# Tuning a minibinder against CutA

A leucine at the end of a helix lies in the middle of this site on CutA, a bacterial divalent ion tolerance protein. Both helices of a 63-residue minibinder meet over it, while the binder's N-terminal loop runs along the neighboring target loop.

Target: MLVMCTVPNRDTAEILAKALVESRLAACVAIQPPGESVYRWEGRLEKSTELTLFIKTTREGYPALEAAIVRLHPYEVPEILAFDAAGLPAYMKWVSDSVIASSPLLSDSGEE

Starting binder: GSSSKPPPQRKSKEEFLEALQEFMEAFIEALERRAENEEEKEEARQEAEEILEILLELFKKQF

Computed backbone of the complex, before any changes:
């Protein structure tokens, strides 16, 4: 599973990425260079400078990852988007081995 | 729909501290339930300490 999350600055990006990997909620977090978000607010176009994180985890581990990001993120409602991904089997196995997924202790995906 | 939704709003200091505590509690519970022997319990303790240091740094950077 590929998860996109947006953060307001590099310090947040680096520390959040470190926390997610060290807690084994993510196998890898790729920190993108700063970019601009464009959106409409109160009838006007607004721009914000933000960084995107590409987070790799398992479908089983995603609910715990989402909850962790919500808690650790400085915003009340962070941008979190999750995508199912097909990938190289050896890479996907490495992702699975890197994440805490041996027990349904934290949450259930609702599958099977 | 309305365009009145605000841009991202920051948590207060107290909200953020509570959220960090909730994360630590959940993480420790997961590690403790996974540990099956004394070696794994010691590894879990070390992991918890490392995570705590990271969360304290995150908190300091925000406040």
């Amino acid at each position: 599973m590929l998860v996109m999350c947006t953060v307001p600055n590099r310090d947040t990006a680096e520390i959040l990425a470190k926390a997610l990997v060290e807690s084994r909620l993510a196998a890898c977090v790729a920190i993108q260079p700063p970019g601009e978000s464009v959106y409409r607010w109160e009838g006007r176009l607004e721009k914000s400078t933000e960084l995107t994180l590409f987070i790799k985890t398992t479908r089983e581990g995603y609910p715990a990852l989402e909850a962790a990001i919500v808690r650790l993120h400085p915003y009340e409602v962070p941008e979190i988007l999750a995508f199912d991904a097909a990938g190289l089997p050896a890479y996907m196995k490495w992702v699975s081995d890197s994440v805490i997924a041996s027990s349904p202790l934290l949450s259930d995906s609702g599958e099977e | 729909g309305s365009s009145s939704k605000p841009p991202p709003q920051r948590k207060s200091k107290e909200e953020f501290l509570e959220a960090l505590q909730e994360f630590m509690e959940a993480f420790i519970e997961a590690l403790e339930r996974r540990a099956e022997n004394e070696e794994e319990k010691e590894e879990a303790r070390q992991e918890a300490e490392e995570i705590l240091e990271i969360l304290l740094e995150l908190f300091k950077k925000q406040f």

Every structure and binding outcome here is computed rather than measured. Each design modifies the reference, the best binder so far, and its changes carry forward only if it becomes the new reference. The central leucine is target L72.

## Design 1: A30P and Q62M

Binder A30, in helix 1, rests on target L105 and L106. Binder Q62, in helix 2, hydrogen-bonds to target T12 and touches P74. Compared with the reference, this design shows a large predicted loss of affinity, and no reliable complex emerges. Proline disrupts helical hydrogen bonding, making A30P the likelier culprit, although methionine also removes a polar group.

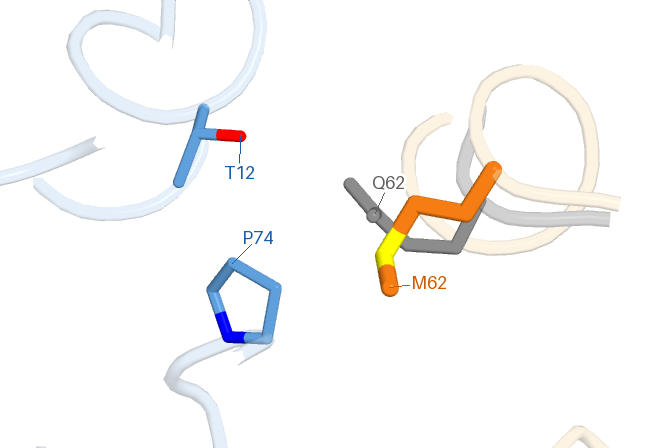
Q62M beside target T12 and P74, with the old side chain gray, the new one orange and target residues blue. Dashes in these pictures mark polar contacts in a single prediction; only those that persist from model to model count as bonds in the text.

## Design 2: E47Q and L55F

In helix 2, binder E47 forms a salt bridge with target R24, and binder L55 touches target L72. The computed call is far worse, with no dependable binding geometry. Glutamine gives up the charge pair and phenylalanine may crowd the interface; either could be responsible.

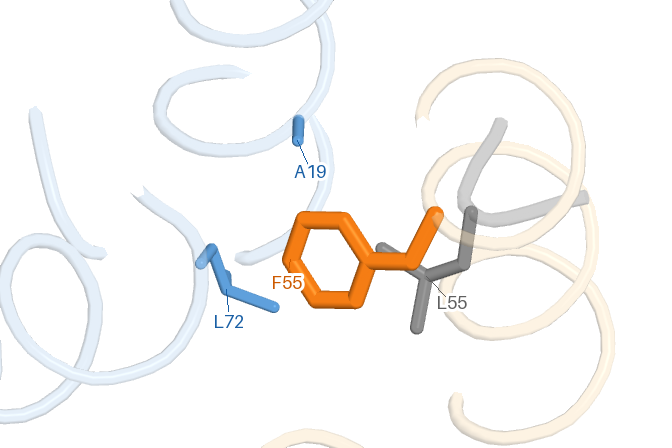
L55F with target A19 and L72.

## Design 3: Q9R and E29R

Binder Q9, in the loop, pairs its backbone with that of target E76, while binder E29, in helix 1, has no steady partner. With these changes, the target is expected to be held more tightly, and both carry forward. R9 keeps the backbone bond and adds packing and a salt bridge to E76, while R29 pairs with target D108. Both arginines plausibly help by complementing acidic residues.

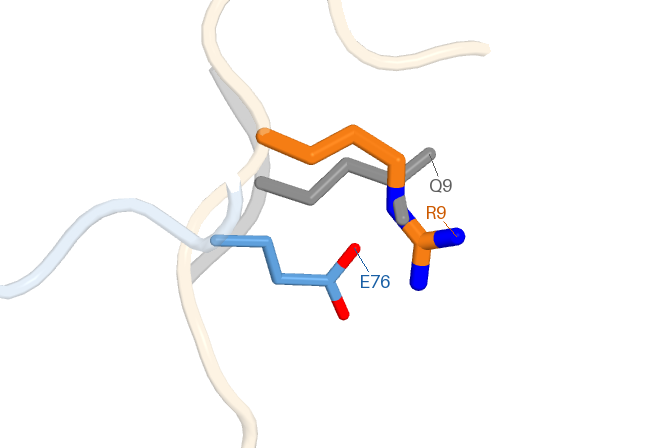
Q9R next to target E76.

## Design 4: L20I and A26K

In helix 1, binder L20 contacts target L72, and binder A26 grazes target L105 and D108. This binder is predicted to be much looser than the reference and cannot be placed reliably. Isoleucine branches near the backbone and suits helices less well, while lysine brings charge close to target R71. Their effects cannot be separated.

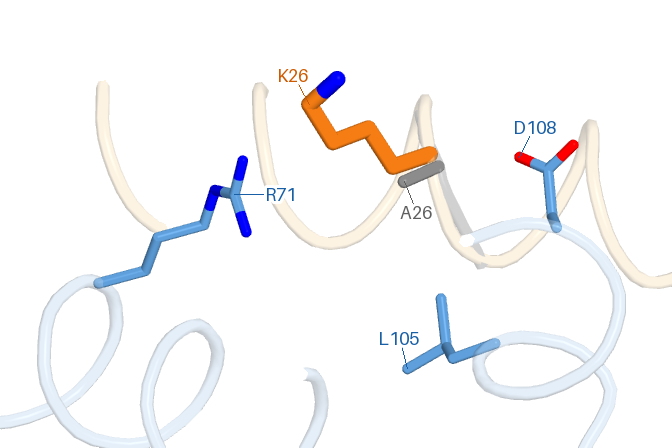
A26K among target R71, L105 and D108.

## Design 5: F16W and F27M

Both binder rings belong to helix 1: F16 lies against target L72, and F27 against target S23, P104 and L105. Modelled binding is sharply down, leaving no trustworthy arrangement to inspect. Tryptophan may be too broad for its space, or methionine may replace a flat ring poorly.

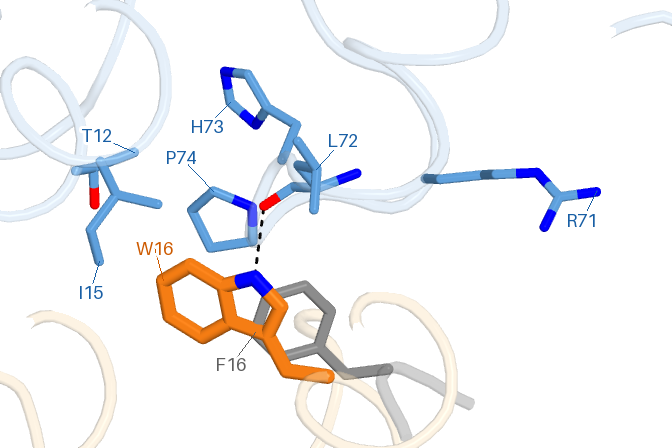
F16W amid target T12, I15, R71, L72, H73 and P74.

## Design 6: E15K and F23M

In helix 1, binder E15 sits near the like-charged target E76, and binder F23 nestles among target A68, R71, L72 and L105. The changed binder is predicted to underperform the reference badly, with no settled position. Lysine should relieve the repulsion, so suspicion falls mainly on the loss of the well-surrounded ring.

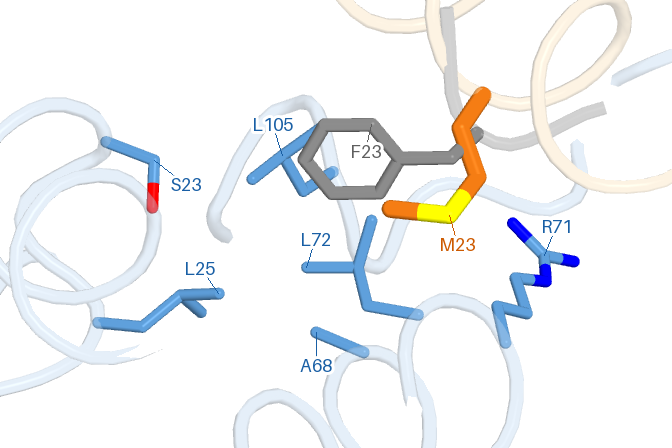
F23M with target S23, L25, A68, R71, L72 and L105.

## Design 7: L31I and I54V

Binder L31, in helix 1, touches target P104; binder I54, in helix 2, covers target K18, A19 and E22. Against the reference, computed affinity falls steeply. I31 has no steady contact, and V54 meets target I15 instead. Binder L20 also loses target L72, and binder F27 loses target L105, suggesting that these small changes shift the whole fit.

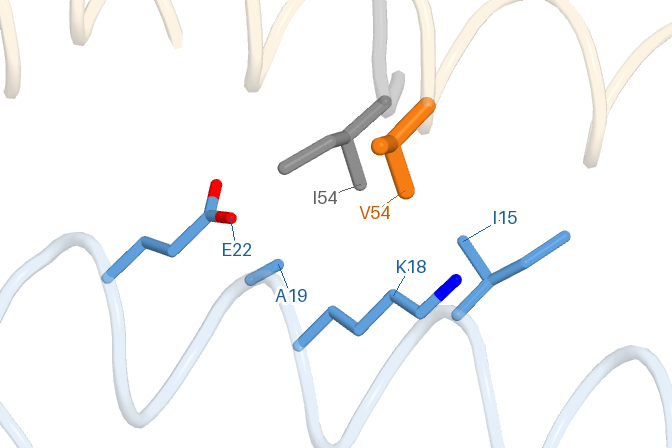
I54V facing target I15, K18, A19 and E22.

## Design 8: K11E and I51H

Binder loop residue K11 hydrogen-bonds to the backbone of target V70, R71 and H73, pairs backbones with P74, and lies against Y75 and E76. Binder I51, in helix 2, touches target E22 and S23. The predicted verdict is far worse, without a credible complex. Carbonyls at a helix end attract lysine and would probably repel glutamate, though the more polar histidine may also fit poorly.

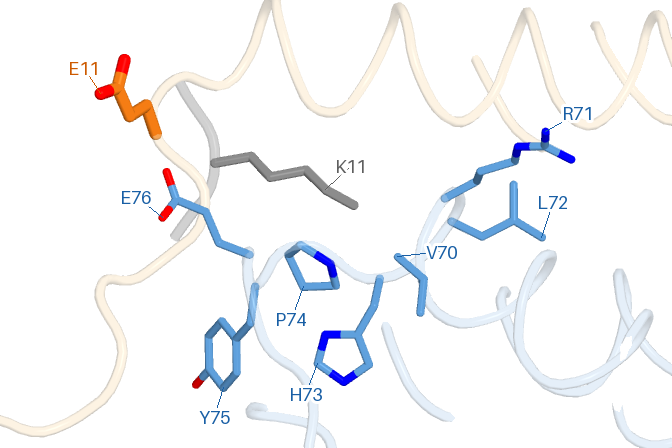
K11E laid onto the earlier design's pose, beside target V70 through E76.

## Design 9: R34F and I54L

Binder R34, in helix 1, hydrogen-bonds to the backbone of target S102, and binder I54 spans target K18, A19 and E22. If these changes are adopted, the modelled grip weakens. F34 meets target I100 but cannot make the hydrogen bond, and L54 retains only K18. Binder F23 and F27 both lose target L105. Together with design 7, this hints that isoleucine's shape matters at 54.

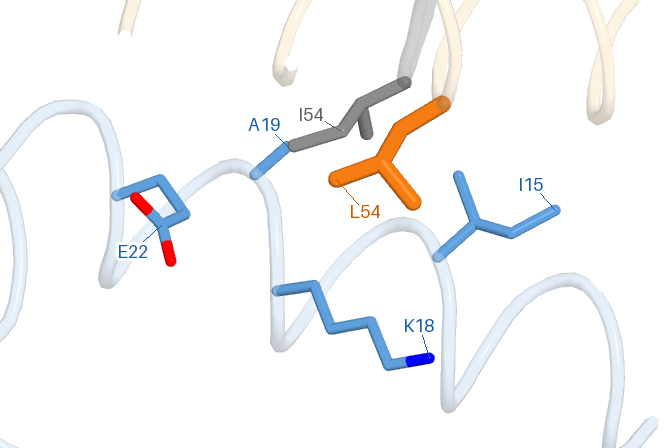
I54L against target I15, K18, A19 and E22.

## Design 10: E25R and A26L

In helix 1, binder E25 has no steady target contact, and binder A26 only brushes target L105 and D108. This binder is predicted to be tighter and becomes the reference. R25 remains unpartnered and L26 merely grazes target R71, so their own contacts do not explain the gain. A subtle reseating may: binder K5, F16 and F23 gain target W41, H73 and L25 respectively, while some contacts with target P104 and D108 disappear.

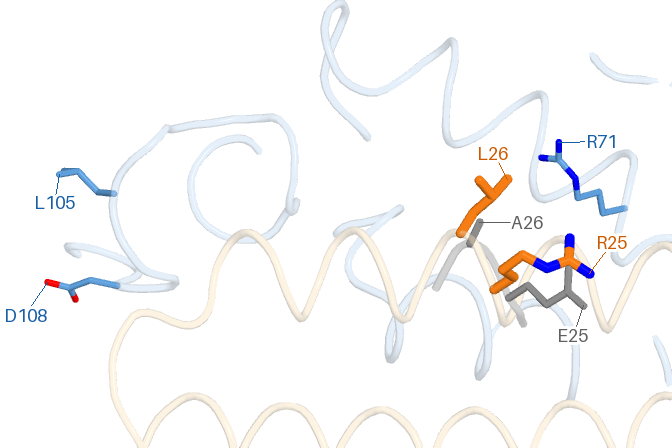
A26L and E25R with target R71, L105 and D108.

## Design 11: S2P and Q62N

Binder S2, near the N-terminus, has no steady partner, and binder Q62 bonds to target T12 and touches P74. Computed binding is essentially flat, so the reference stays. P2 skims target V38, while the shorter N62 keeps P74 but loses the hydrogen bond. That bond appears dispensable, which strengthens the case against proline in design 1.

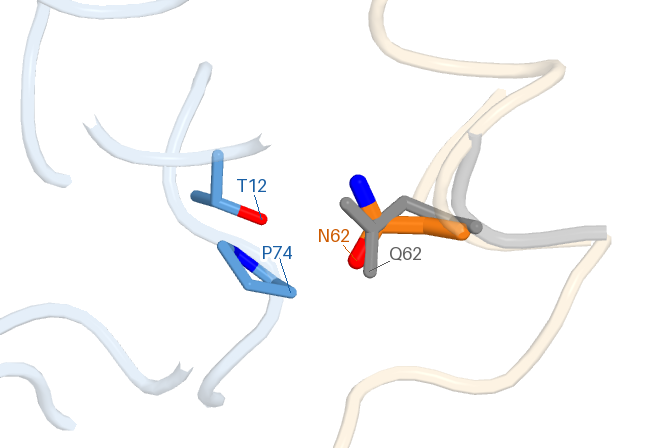
Q62N near target T12 and P74.

## Design 12: A19E and L20Q

These neighbors in the binder's first helix touch target R71 and L72 respectively. The design is predicted to underperform the reference. E19 gains a salt bridge with R71, yet Q20 makes only glancing contacts and binder F16 loses L72. A polar amide beside this hydrophobic center may cost more than the charge pair returns.

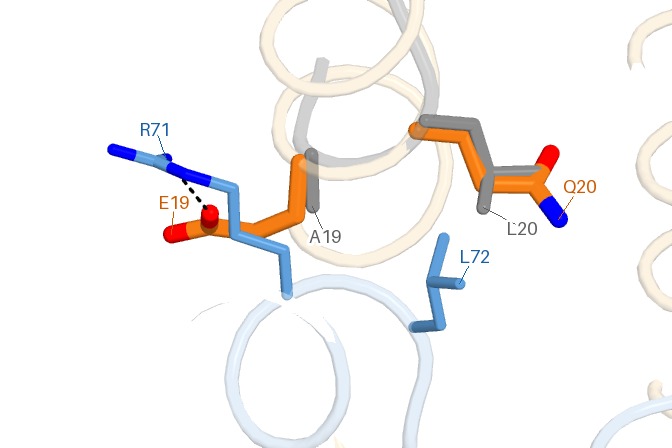
A19E and L20Q opposite target R71 and L72.

## Design 13: R10I and K11N

In the binder's loop, R10 lies on target Y75, and K11 bonds to the target backbone at V70, R71, H73 and P74. Relative to the reference, predicted affinity drops greatly, and the binder's placement is uncertain. Asparagine lacks lysine's reach and charge. As in design 8, K11 looks important, although a second change again clouds the attribution.

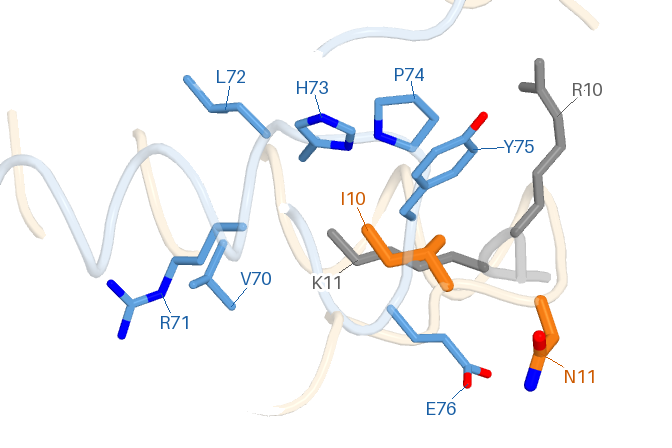
K11N and R10I laid onto the earlier design's pose, with target V70 through E76.

## Design 14: F16Y and L20M

Binder F16 contacts target L72 and H73, and binder L20, a helical turn away, also meets L72. The computed call is better, and both changes are kept. Y16 preserves the ring contacts, adds target P74 and hydrogen-bonds to the L72 backbone, while M20 only brushes R71 and L72. The new hydroxyl is an attractive explanation, though flexible methionine may help accommodate it.

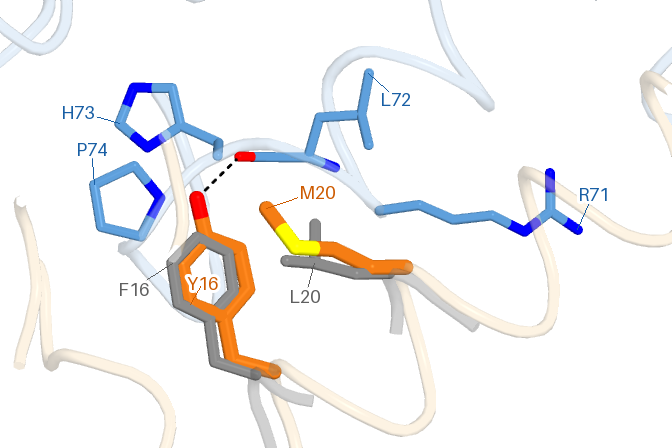
F16Y and L20M beside target R71, L72, H73 and P74.

## Design 15: P6N and Y16F

Binder loop residue P6 rests on target W41, and binder Y16 bonds to the target L72 backbone while touching L72, H73 and P74. Should these changes be adopted, the target is expected to be held far more weakly. N6 scarcely reaches W41, and F16 keeps L72 and P74 but loses H73 and the hydrogen bond. This fits a role for the hydroxyl without isolating it.

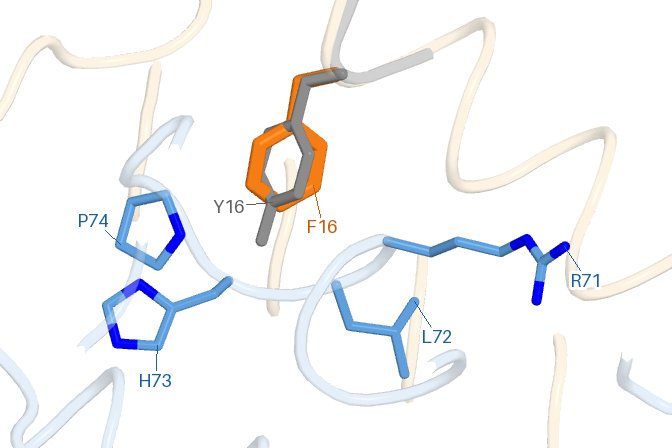
Y16F with target R71, L72, H73 and P74.

## Design 16: P6S and R25E

Binder P6 lies against target W41, while binder R25 has no steady partner. The design is predicted to be on par with the reference and is not kept. S6 still touches W41, E25 stays free, and binder E22 gains a salt bridge with target R71. Neither P6 nor R25 seems essential, pointing tentatively to Y16F in design 15 and A26L in design 10.

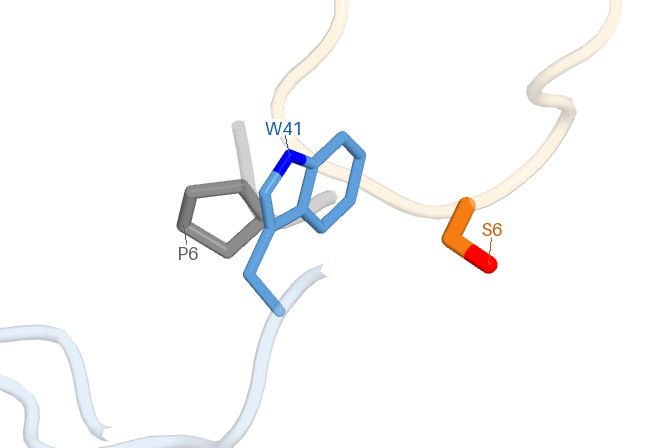
P6S at target W41, with the old binder laid onto the new pose.

## Design 17: P7G and I51M

Binder P7, in the loop, touches target W41, and binder I51 meets target E22 and S23. This binder is predicted to outbind the reference and replaces it. G7 only skims target Y39 and W41, whereas M51 keeps both contacts and adds target A19. Binder L31 and R34 also pick up target P104. Methionine's reach may improve the packing, though a freer loop could contribute.

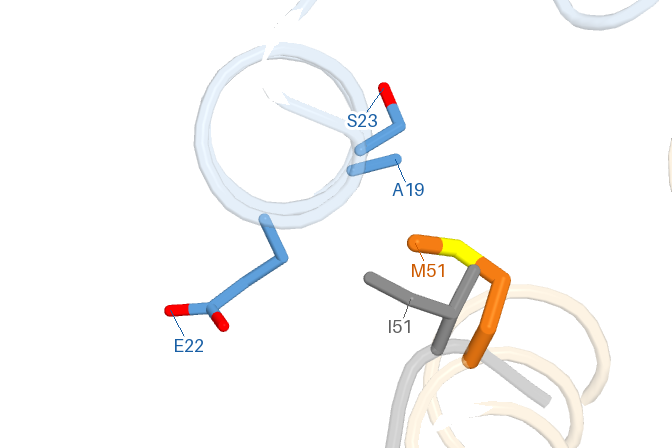
I51M against target A19, E22 and S23.

## The resulting binder

Design 17 is the best overall, with predicted binding far better than the start and a confidently modelled interface. It carries P7G, Q9R, F16Y, L20M, E25R, A26L, E29R and I51M.

Final binder: GSSSKPGPRRKSKEEYLEAMQEFMRLFIRALERRAENEEEKEEARQEAEEMLEILLELFKKQF

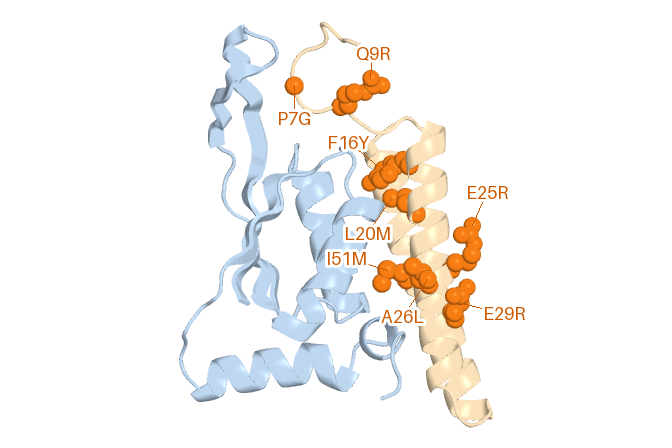
The whole final complex, with the target pale blue, the binder pale orange and side chains that differ from the start as orange spheres.

## What this target wants

Because the changes came in pairs, each single-position preference is an inference. The predictions favor hydrophobic cover around target L72, supplied by binder Y16, F23, L55 and L58, with the tyrosine also bonding to the target backbone. Alongside, they favor binder F27 against target P104 and L105, and binder M51 and I54 over target A19 and E22.

Among polar contacts, they favor lysine at binder position 11 for the exposed carbonyls and arginine at 9 for target E76. The pairing of binder E47 with target R24 also looks worth keeping. Binder positions 2, 7 and 25 appear more forgiving.

The predictions disfavor designs that put proline within helix 1, remove the rings at 23 or 27, enlarge 16 to tryptophan or 55 to phenylalanine, replace K11 or I54, or place polar side chains at 20, 26 or 51.